Scientist: The target is a virion structural protein, or possibly one domain of it.

Target sequence: MSFTFTAPRKDPAATLDYEMDWSAVLSDGETITAQAVTCPDDDITISSVAQASGIVRWRVAGGTSGSSYPITVEITTSAGQVDQRTVSIPVRDR

Starting nanobody, numbered sequentially: QVQLQESGGGLVQAGGSLRLSCAASGSSIYNYEAGWYRQAPGKQREFVAISLQGFSSYAGSVKGRFTISRDNAKNTVYLQMNSLEPEDTAVYYCNVERLTDEYWGQGTQVTVSA

Co-folded model of the target and the binder:
């Protein structure tokens, strides 16, 4: 069974920066060493992917009002662990 | 019912920092989108930041300078504002929202002097 998270909604005309806090799943001293943020749907654009201090950040533009977009965030940690979360970004008029 | 009380506003010089707090009472806000909006004189209220389930989203104008966070044990939402600019001068409002209900605070004034 997979568990789907829902991110804050986005207006189609907005360009918003999103953050995902991974610090609760990192052990003391463990850091993120690589990250990827992807969406299979071309309606949205993902850019400016970065991470610091256990937080992964990315920018989202576009999307069609009434749709939700699955964003997969994958991290690799300093302990060699690979983990991922998929979140739904609902696009709605605000 | 949820009641929201903002605090932490005030006068600060450009380049300074403030932390706003929004204490919620009545019910837990764990499962709400919790956010900050602001309204400068003569302008429409604008989105600043929101947080839901460990995720945050920010207006581009505050990227890298502002951080929203939550303390669920205190039922409180925070906005850490760094590198403040005169353009950040506004009344800041706390909001919690889910599909069926929404609550606002009364607002706290932030004034950034040159």
């Amino acid at each position: 069974m997979s568990f789907t998270f829902t991110a804050p909604r986005k207006d189609p005309a907005a360009t918003l920066d999103y953050e995902m806090d991974w610090s609760a799943v990192l052990s003391d001293g463990e850091t993120i060493t690589a990250q990827a943020v992807t969406c299979p749907d071309d309606d949205i654009t993902i850019s400016s992917v970065a991470q610091a201090s256990g937080i992964v950040r990315w920018r989202v533009a576009g999307g069609t009002s009434g749709s939700s977009y699955p964003i997969t965030v994958e991290i690799t940690t300093s302990a060699g662990q690979v983990d991922q979360r998929t979140v739904s970004i609902p696009v709605r008029d605000r | 019912q949820v009641q929201l009380q903002e605090s932490g506003g005030g006068l600060v010089q450009a380049g300074g920092s403030l932390r706003l707090s929004c204490a919620a009472s009545g019910s837990s806000i764990y499962n709400y989108e919790a956010g900050w909006y602001r309204q400068a004189p003569g302008k429409q209220r604008e989105f600043v930041a929101i947080s839901l389930q460990g995720f945050s989203s920010y207006a581009g104008s505050v990227k890298g300078r502002f951080t929203i966070s939550r303390d669920n044990a205190k039922n409180t939402v925070y906005l850490q504002m760094n590198s403040l600019e005169p353009e950040d001068t506004a009344v800041y409002y706390c909001n919690v929202e889910r599909l069926t209900d929404e609550y606002w605070g009364q607002g706290t004034q932030v004034t950034v002097s040159a």

Colleague: All structures and binding effects here are computational predictions, with no experimental measurements behind them.

Scientist: The first mutant changes the nanobody's CDR2: tyrosine in place of Leu52, isoleucine in place of Gly54 and isoleucine in place of Ser57. What do the original residues touch?

Colleague: Leu52 rests on the target's Thr6 and Pro8, and Gly54 skims its Glu19, Met20 and Asp21. Ser57 lies against target Tyr18 and hydrogen-bonds to the Asp17 backbone.

Predicted affinity rises sharply. Tyr52 keeps Pro8, Ile54 reaches Phe5 and Met20 and pairs with the Asp21 backbone, and Ile57 nestles among Pro8, Leu16 and Tyr18. Covering more nonpolar surface probably helps, though the credit cannot be divided. This becomes the parent.

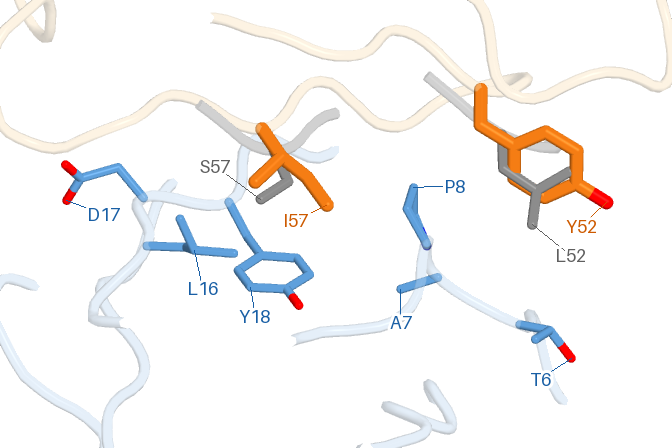
Isoleucine for Ser57 and tyrosine for Leu52 near Thr6, Pro8, Leu16 and Tyr18, with old side chains gray, new ones orange and target residues blue. The close-ups each come from a single predicted structure, whose polar contacts are dashed; some don't hold up in repeat predictions, and the text doesn't count them.

Scientist: What about aspartate in place of Glu33, tyrosine in place of Phe55 and histidine in place of Tyr58?

Colleague: Glu33, in CDR1, touches target Pro8 and forms salt bridges with Arg9 and Arg94. Phe55 sits among the target's Phe5, Thr6, Ala7, Pro8, Met20 and Val87. Tyr58 pairs with its Asp17 backbone and leans on Glu19.

The calculation strongly disfavors this mutant and yields no reliable complex. A hydroxyl may suit the greasy pocket poorly, but the other mutations could be responsible.

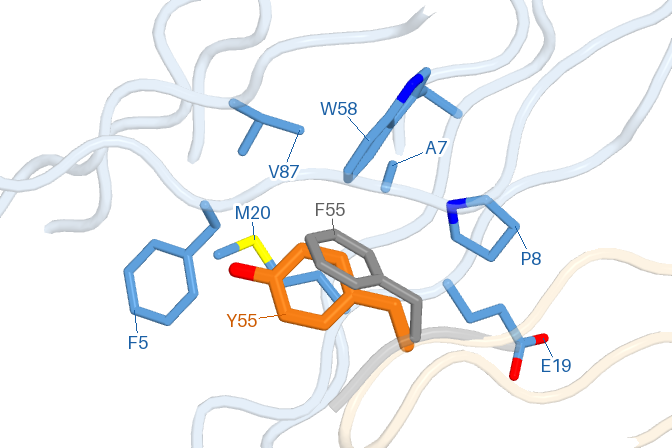
Tyrosine for Phe55, overlaid on the parent's pose, near target Phe5, Ala7, Met20 and Val87.

Scientist: And asparagine in place of Ile54, with glycine in place of Ala59?

Colleague: Ile54 contacts the target's Phe5, Met20 and Asp21 backbone, while Ala59 only grazes its Leu16. Predicted affinity falls. Asn54 adds a hydrogen bond to the Asp21 backbone but gives up Phe5 and Met20, and Gly59 remains marginal. The bond apparently fails to repay the lost nonpolar contact, although glycine may also loosen the backbone.

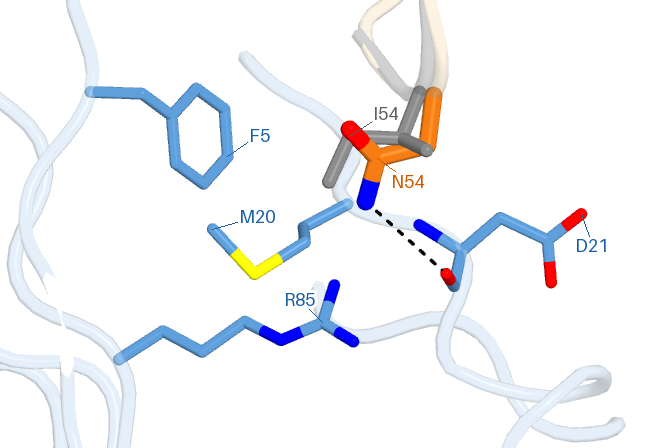
Asparagine for Ile54 near target Phe5, Met20 and Asp21.

Scientist: How does tyrosine in place of Ser56 fare, with aspartate in place of Leu99?

Colleague: Ser56 shares a backbone hydrogen bond with target Glu19. Leu99, in CDR3, has no lasting contact. The pair is predicted to be beneficial. Tyr56 keeps the bond and lays its ring against Glu19, while Asp99 also makes no consistent contact. The ring is a plausible cause, though it is not isolated. Both mutations enter the parent.

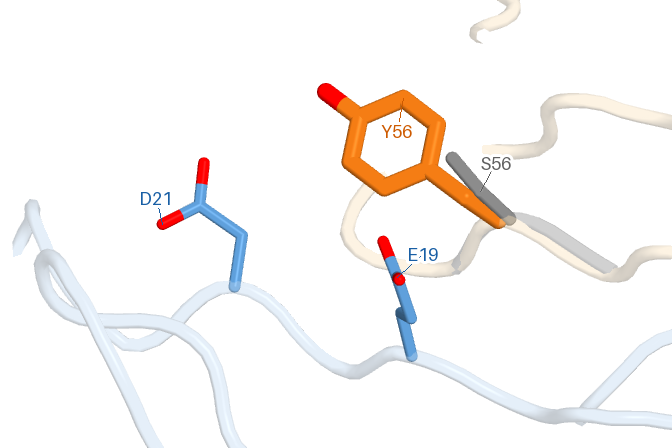
Tyrosine for Ser56 beside target Glu19 and Asp21.

Scientist: Suppose we put arginine in place of Phe55 and leucine in place of Tyr56.

Colleague: Phe55 fills the pocket around the target's Phe5, Ala7, Met20 and Val87, and Tyr56 lies on its Glu19. Predicted affinity drops steeply, and the binding mode becomes uncertain. Burying a charge among nonpolar groups is costly, so I suspect the arginine more than the leucine.

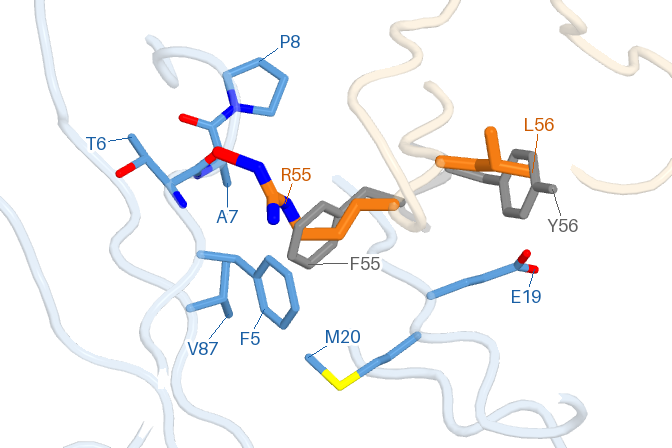
Arginine for Phe55 and leucine for Tyr56 near target Phe5, Glu19, Met20 and Val87.

Scientist: What does isoleucine in place of Tyr52 do alone?

Colleague: Tyr52 rests against target Pro8. The mutation is predicted to be highly deleterious, leaving no trustworthy pose. Aromatic rings sit well on proline, and a shorter side chain branched near the backbone may fit badly. The starting design docks with leucine here, so shape seems to matter beyond greasiness.

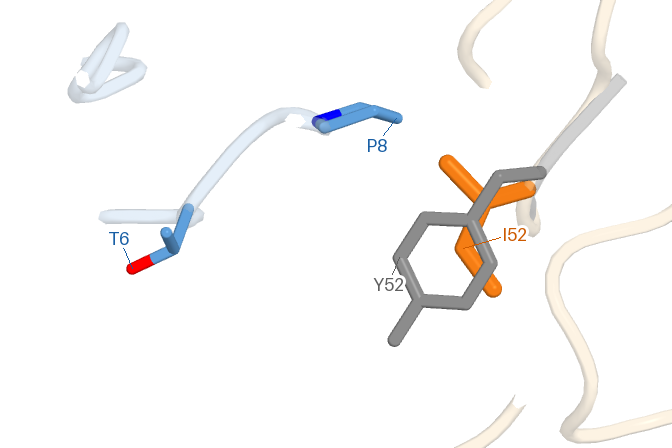
Isoleucine for Tyr52 beside target Thr6 and Pro8.

Scientist: And isoleucine in place of Tyr52 together with valine in place of Ile54 and proline in place of Tyr56?

Colleague: On the target, Tyr52 touches Pro8, Ile54 meets Phe5, Met20 and Asp21, and Tyr56 pairs with Glu19. Predicted affinity decreases greatly, with no dependable placement. Ile52 alone could explain that. Proline also lacks the amide hydrogen that backbone pairing often needs.

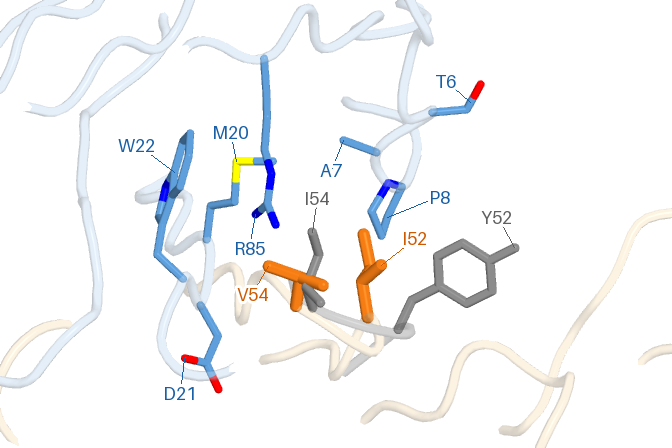
Valine for Ile54 and isoleucine for Tyr52, overlaid on the parent's pose, near target Pro8, Met20 and Asp21.

Scientist: Consider leucine in place of Ile54, proline in place of Phe55 and isoleucine in place of Tyr56.

Colleague: That stretch follows the target's strand from Glu19 to Asp21, with Phe55 pointing into the pocket by Met20. The mutant is heavily disfavored by the calculation, which settles on no clear arrangement. Proline could both underfill the pocket and distort the pairing, but no mutation is isolated.

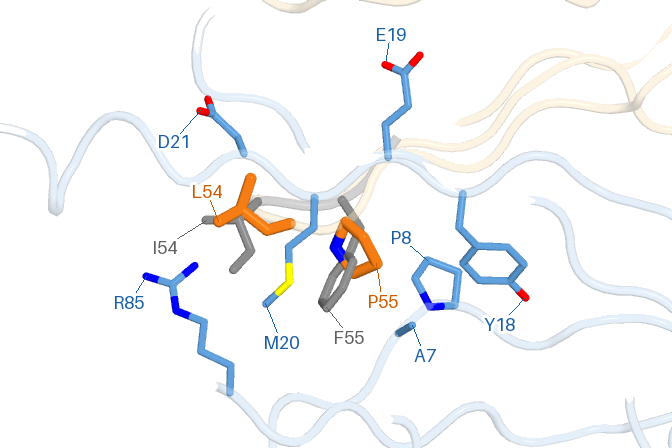
Proline for Phe55 and leucine for Ile54, overlaid on the parent's pose, near target Ala7, Met20 and Asp21.

Scientist: What about just histidine in place of Ile57?

Colleague: Ile57 sits among the target's Pro8, Leu16 and Tyr18. Predicted affinity falls sharply, and the complex cannot be modelled with confidence. A flat, polar ring probably matches this nonpolar niche poorly.

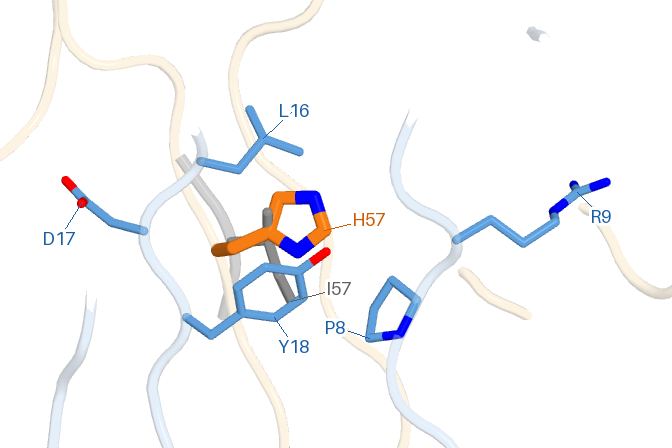
Histidine for Ile57 near target Pro8, Leu16 and Tyr18.

Scientist: Take glycine in place of Tyr52, arginine in place of Tyr58 and leucine in place of Ala59.

Colleague: Tyr52 covers target Pro8, Tyr58 meets Asp17 and Glu19, and Ala59 brushes Leu16 and Asp17. The combination is predicted to be very deleterious, with no credible pose. Arginine might seem suited to those acidic neighbors, but any benefit could be masked by losing the side chain over Pro8.

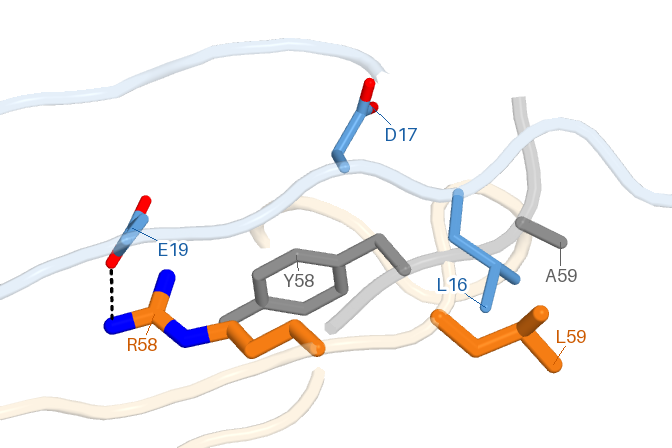
Arginine for Tyr58 and leucine for Ala59 beside target Leu16, Asp17 and Glu19.

Scientist: How about arginine in place of Glu33, histidine in place of Tyr52 and proline in place of Ile57?

Colleague: All three parent residues touch target Pro8, and Ile57 also reaches Leu16 and Tyr18. Predicted affinity decreases steeply, and the docking is unresolved. Arg33 could repel the target's Arg9 and Arg94, while proline could disturb the paired strand. The causes cannot be separated.

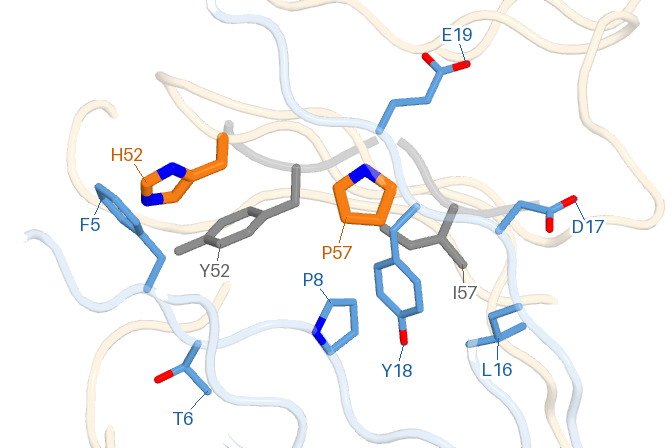
Proline for Ile57 and histidine for Tyr52 near target Pro8, Leu16 and Tyr18.

Scientist: And glutamine in place of Ile50, with aspartate in place of Tyr56?

Colleague: Ile50 touches target Pro8, and Tyr56 lies along Glu19. The calculation disfavors the pair. Gln50 trades Pro8 for a hydrogen bond to target Arg94. Asp56 keeps the backbone bond but brings a negative charge near Glu19, and the nanobody's Ile57 loses Leu16. Repulsion and reduced nonpolar contact may both contribute.

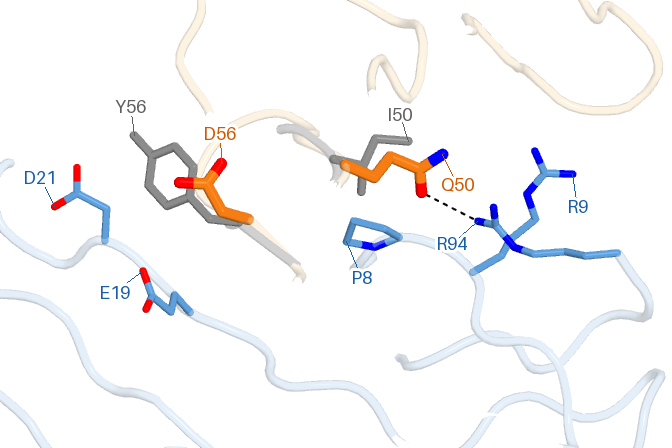
Aspartate for Tyr56 and glutamine for Ile50 near target Pro8, Glu19 and Arg94.

Scientist: What happens with only leucine in place of Phe55?

Colleague: Phe55 contacts the target's Phe5, Thr6, Ala7, Pro8, Met20 and Val87. Predicted affinity increases. Leu55 lets go of Thr6 and Pro8 but holds the rest. The nanobody's Tyr52 now reaches Phe5, its Ile54 reaches Arg85, and its Lys63 forms a salt bridge with Asp17, though Tyr56 no longer lies against Glu19. The smaller side chain perhaps lets the loop settle more snugly. This is the new parent.

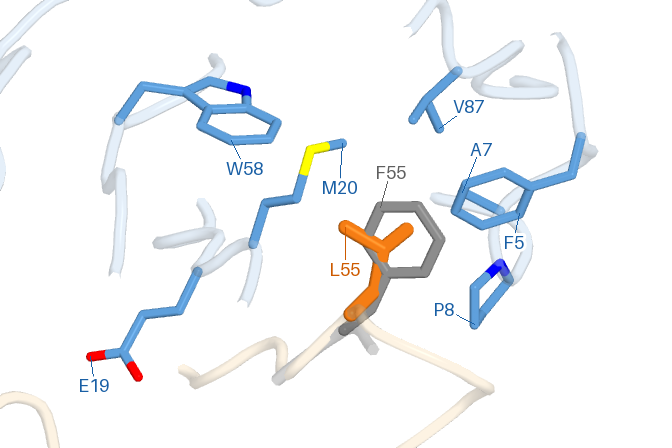
Leucine for Phe55 among target Phe5, Ala7, Met20 and Val87.

Scientist: Then isoleucine in place of Leu55, with asparagine in place of Ile57?

Colleague: Leu55 touches the target's Phe5, Ala7, Met20 and Val87, and Ile57 its Pro8, Leu16 and Tyr18. The mutant is strongly disfavored by the calculation. Ile55 exchanges Phe5 for Pro8, and Asn57 loses Pro8. The nanobody's Tyr52 also leaves Phe5 and its Lys63 salt bridge breaks, while Glu33 gains one with target Arg9. Poorer nonpolar fit likely outweighs the polar gains.

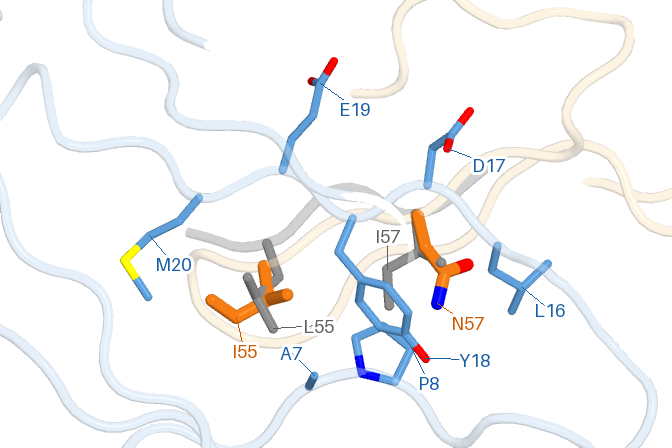
Isoleucine for Leu55 and asparagine for Ile57 near target Pro8, Leu16, Tyr18 and Met20.

Scientist: What about alanine in place of Ile57?

Colleague: Ile57 spans the target's Pro8, Leu16 and Tyr18. Predicted affinity falls a long way. Ala57 keeps Pro8 and Tyr18 but misses Leu16, and the nanobody's Tyr52 slips from Phe5 to Thr6. A methyl group seems too small to fill the niche.

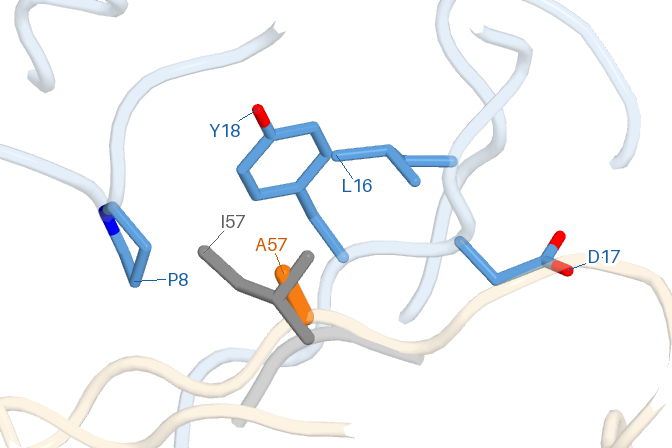
Alanine for Ile57 near target Pro8, Leu16 and Tyr18.

Scientist: And leucine in place of Gln53, with lysine in place of Ala59?

Colleague: Gln53 only grazes target Phe5, as Ala59 does Leu16. The pair is predicted to be neutral. Leu53 settles on Phe5, and Lys59 stays peripheral near Thr15 and Leu16. The nanobody's Gly60 gains a backbone bond with Thr15, but its Lys63 loses the Asp17 salt bridge. These changes may cancel, and the parent stays.

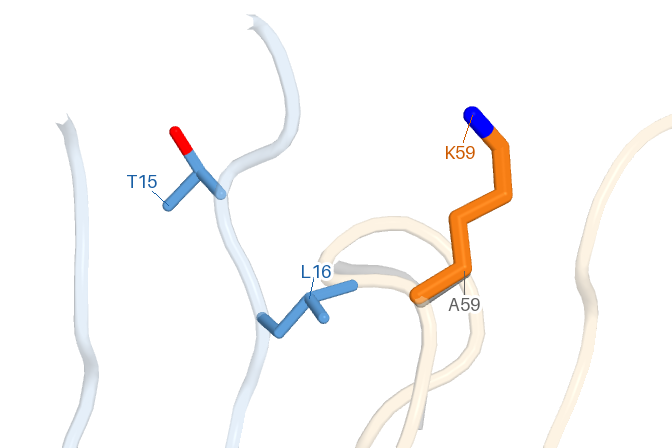
Lysine for Ala59 beside target Thr15 and Leu16.

Scientist: Which design comes out best overall?

Colleague: The one carrying Tyr52, Ile54, Leu55, Tyr56, Ile57 and Asp99. Its predicted affinity is far above the starting design's, and its interface is modelled confidently.

Final sequence: QVQLQESGGGLVQAGGSLRLSCAASGSSIYNYEAGWYRQAPGKQREFVAISYQILYIYAGSVKGRFTISRDNAKNTVYLQMNSLEPEDTAVYYCNVERDTDEYWGQGTQVTVSA

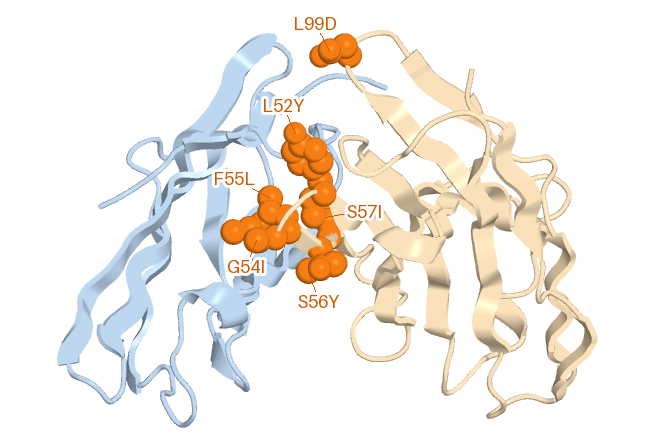
The final complex, with the target pale blue, the nanobody pale orange and side chains that differ from the start as orange spheres.

Scientist: So what does this target want from a binder?

Colleague: The predictions favor a CDR2 whose backbone at positions 54, 56 and 58 pairs with the target's Asp21, Glu19 and Asp17, while well-fitted nonpolar side chains cover the adjoining surface.

Single mutations give the firmest evidence. They favor tyrosine over isoleucine at nanobody position 52, against target Pro8 and Phe5; leucine over phenylalanine at 55, among Phe5, Ala7, Met20 and Val87; and isoleucine over histidine or alanine at 57, between Pro8, Leu16 and Tyr18. Combined mutants also support the nanobody's Ile50, Ile54 and Tyr56. Around them, its Glu97 and Lys63 form salt bridges with target Arg9 and Asp17, though their value is untested.

With less certainty, the predictions argue against prolines in the paired strand, polar or charged groups in the nonpolar pockets, an acid facing target Glu19, and trading nonpolar contact for an extra hydrogen bond.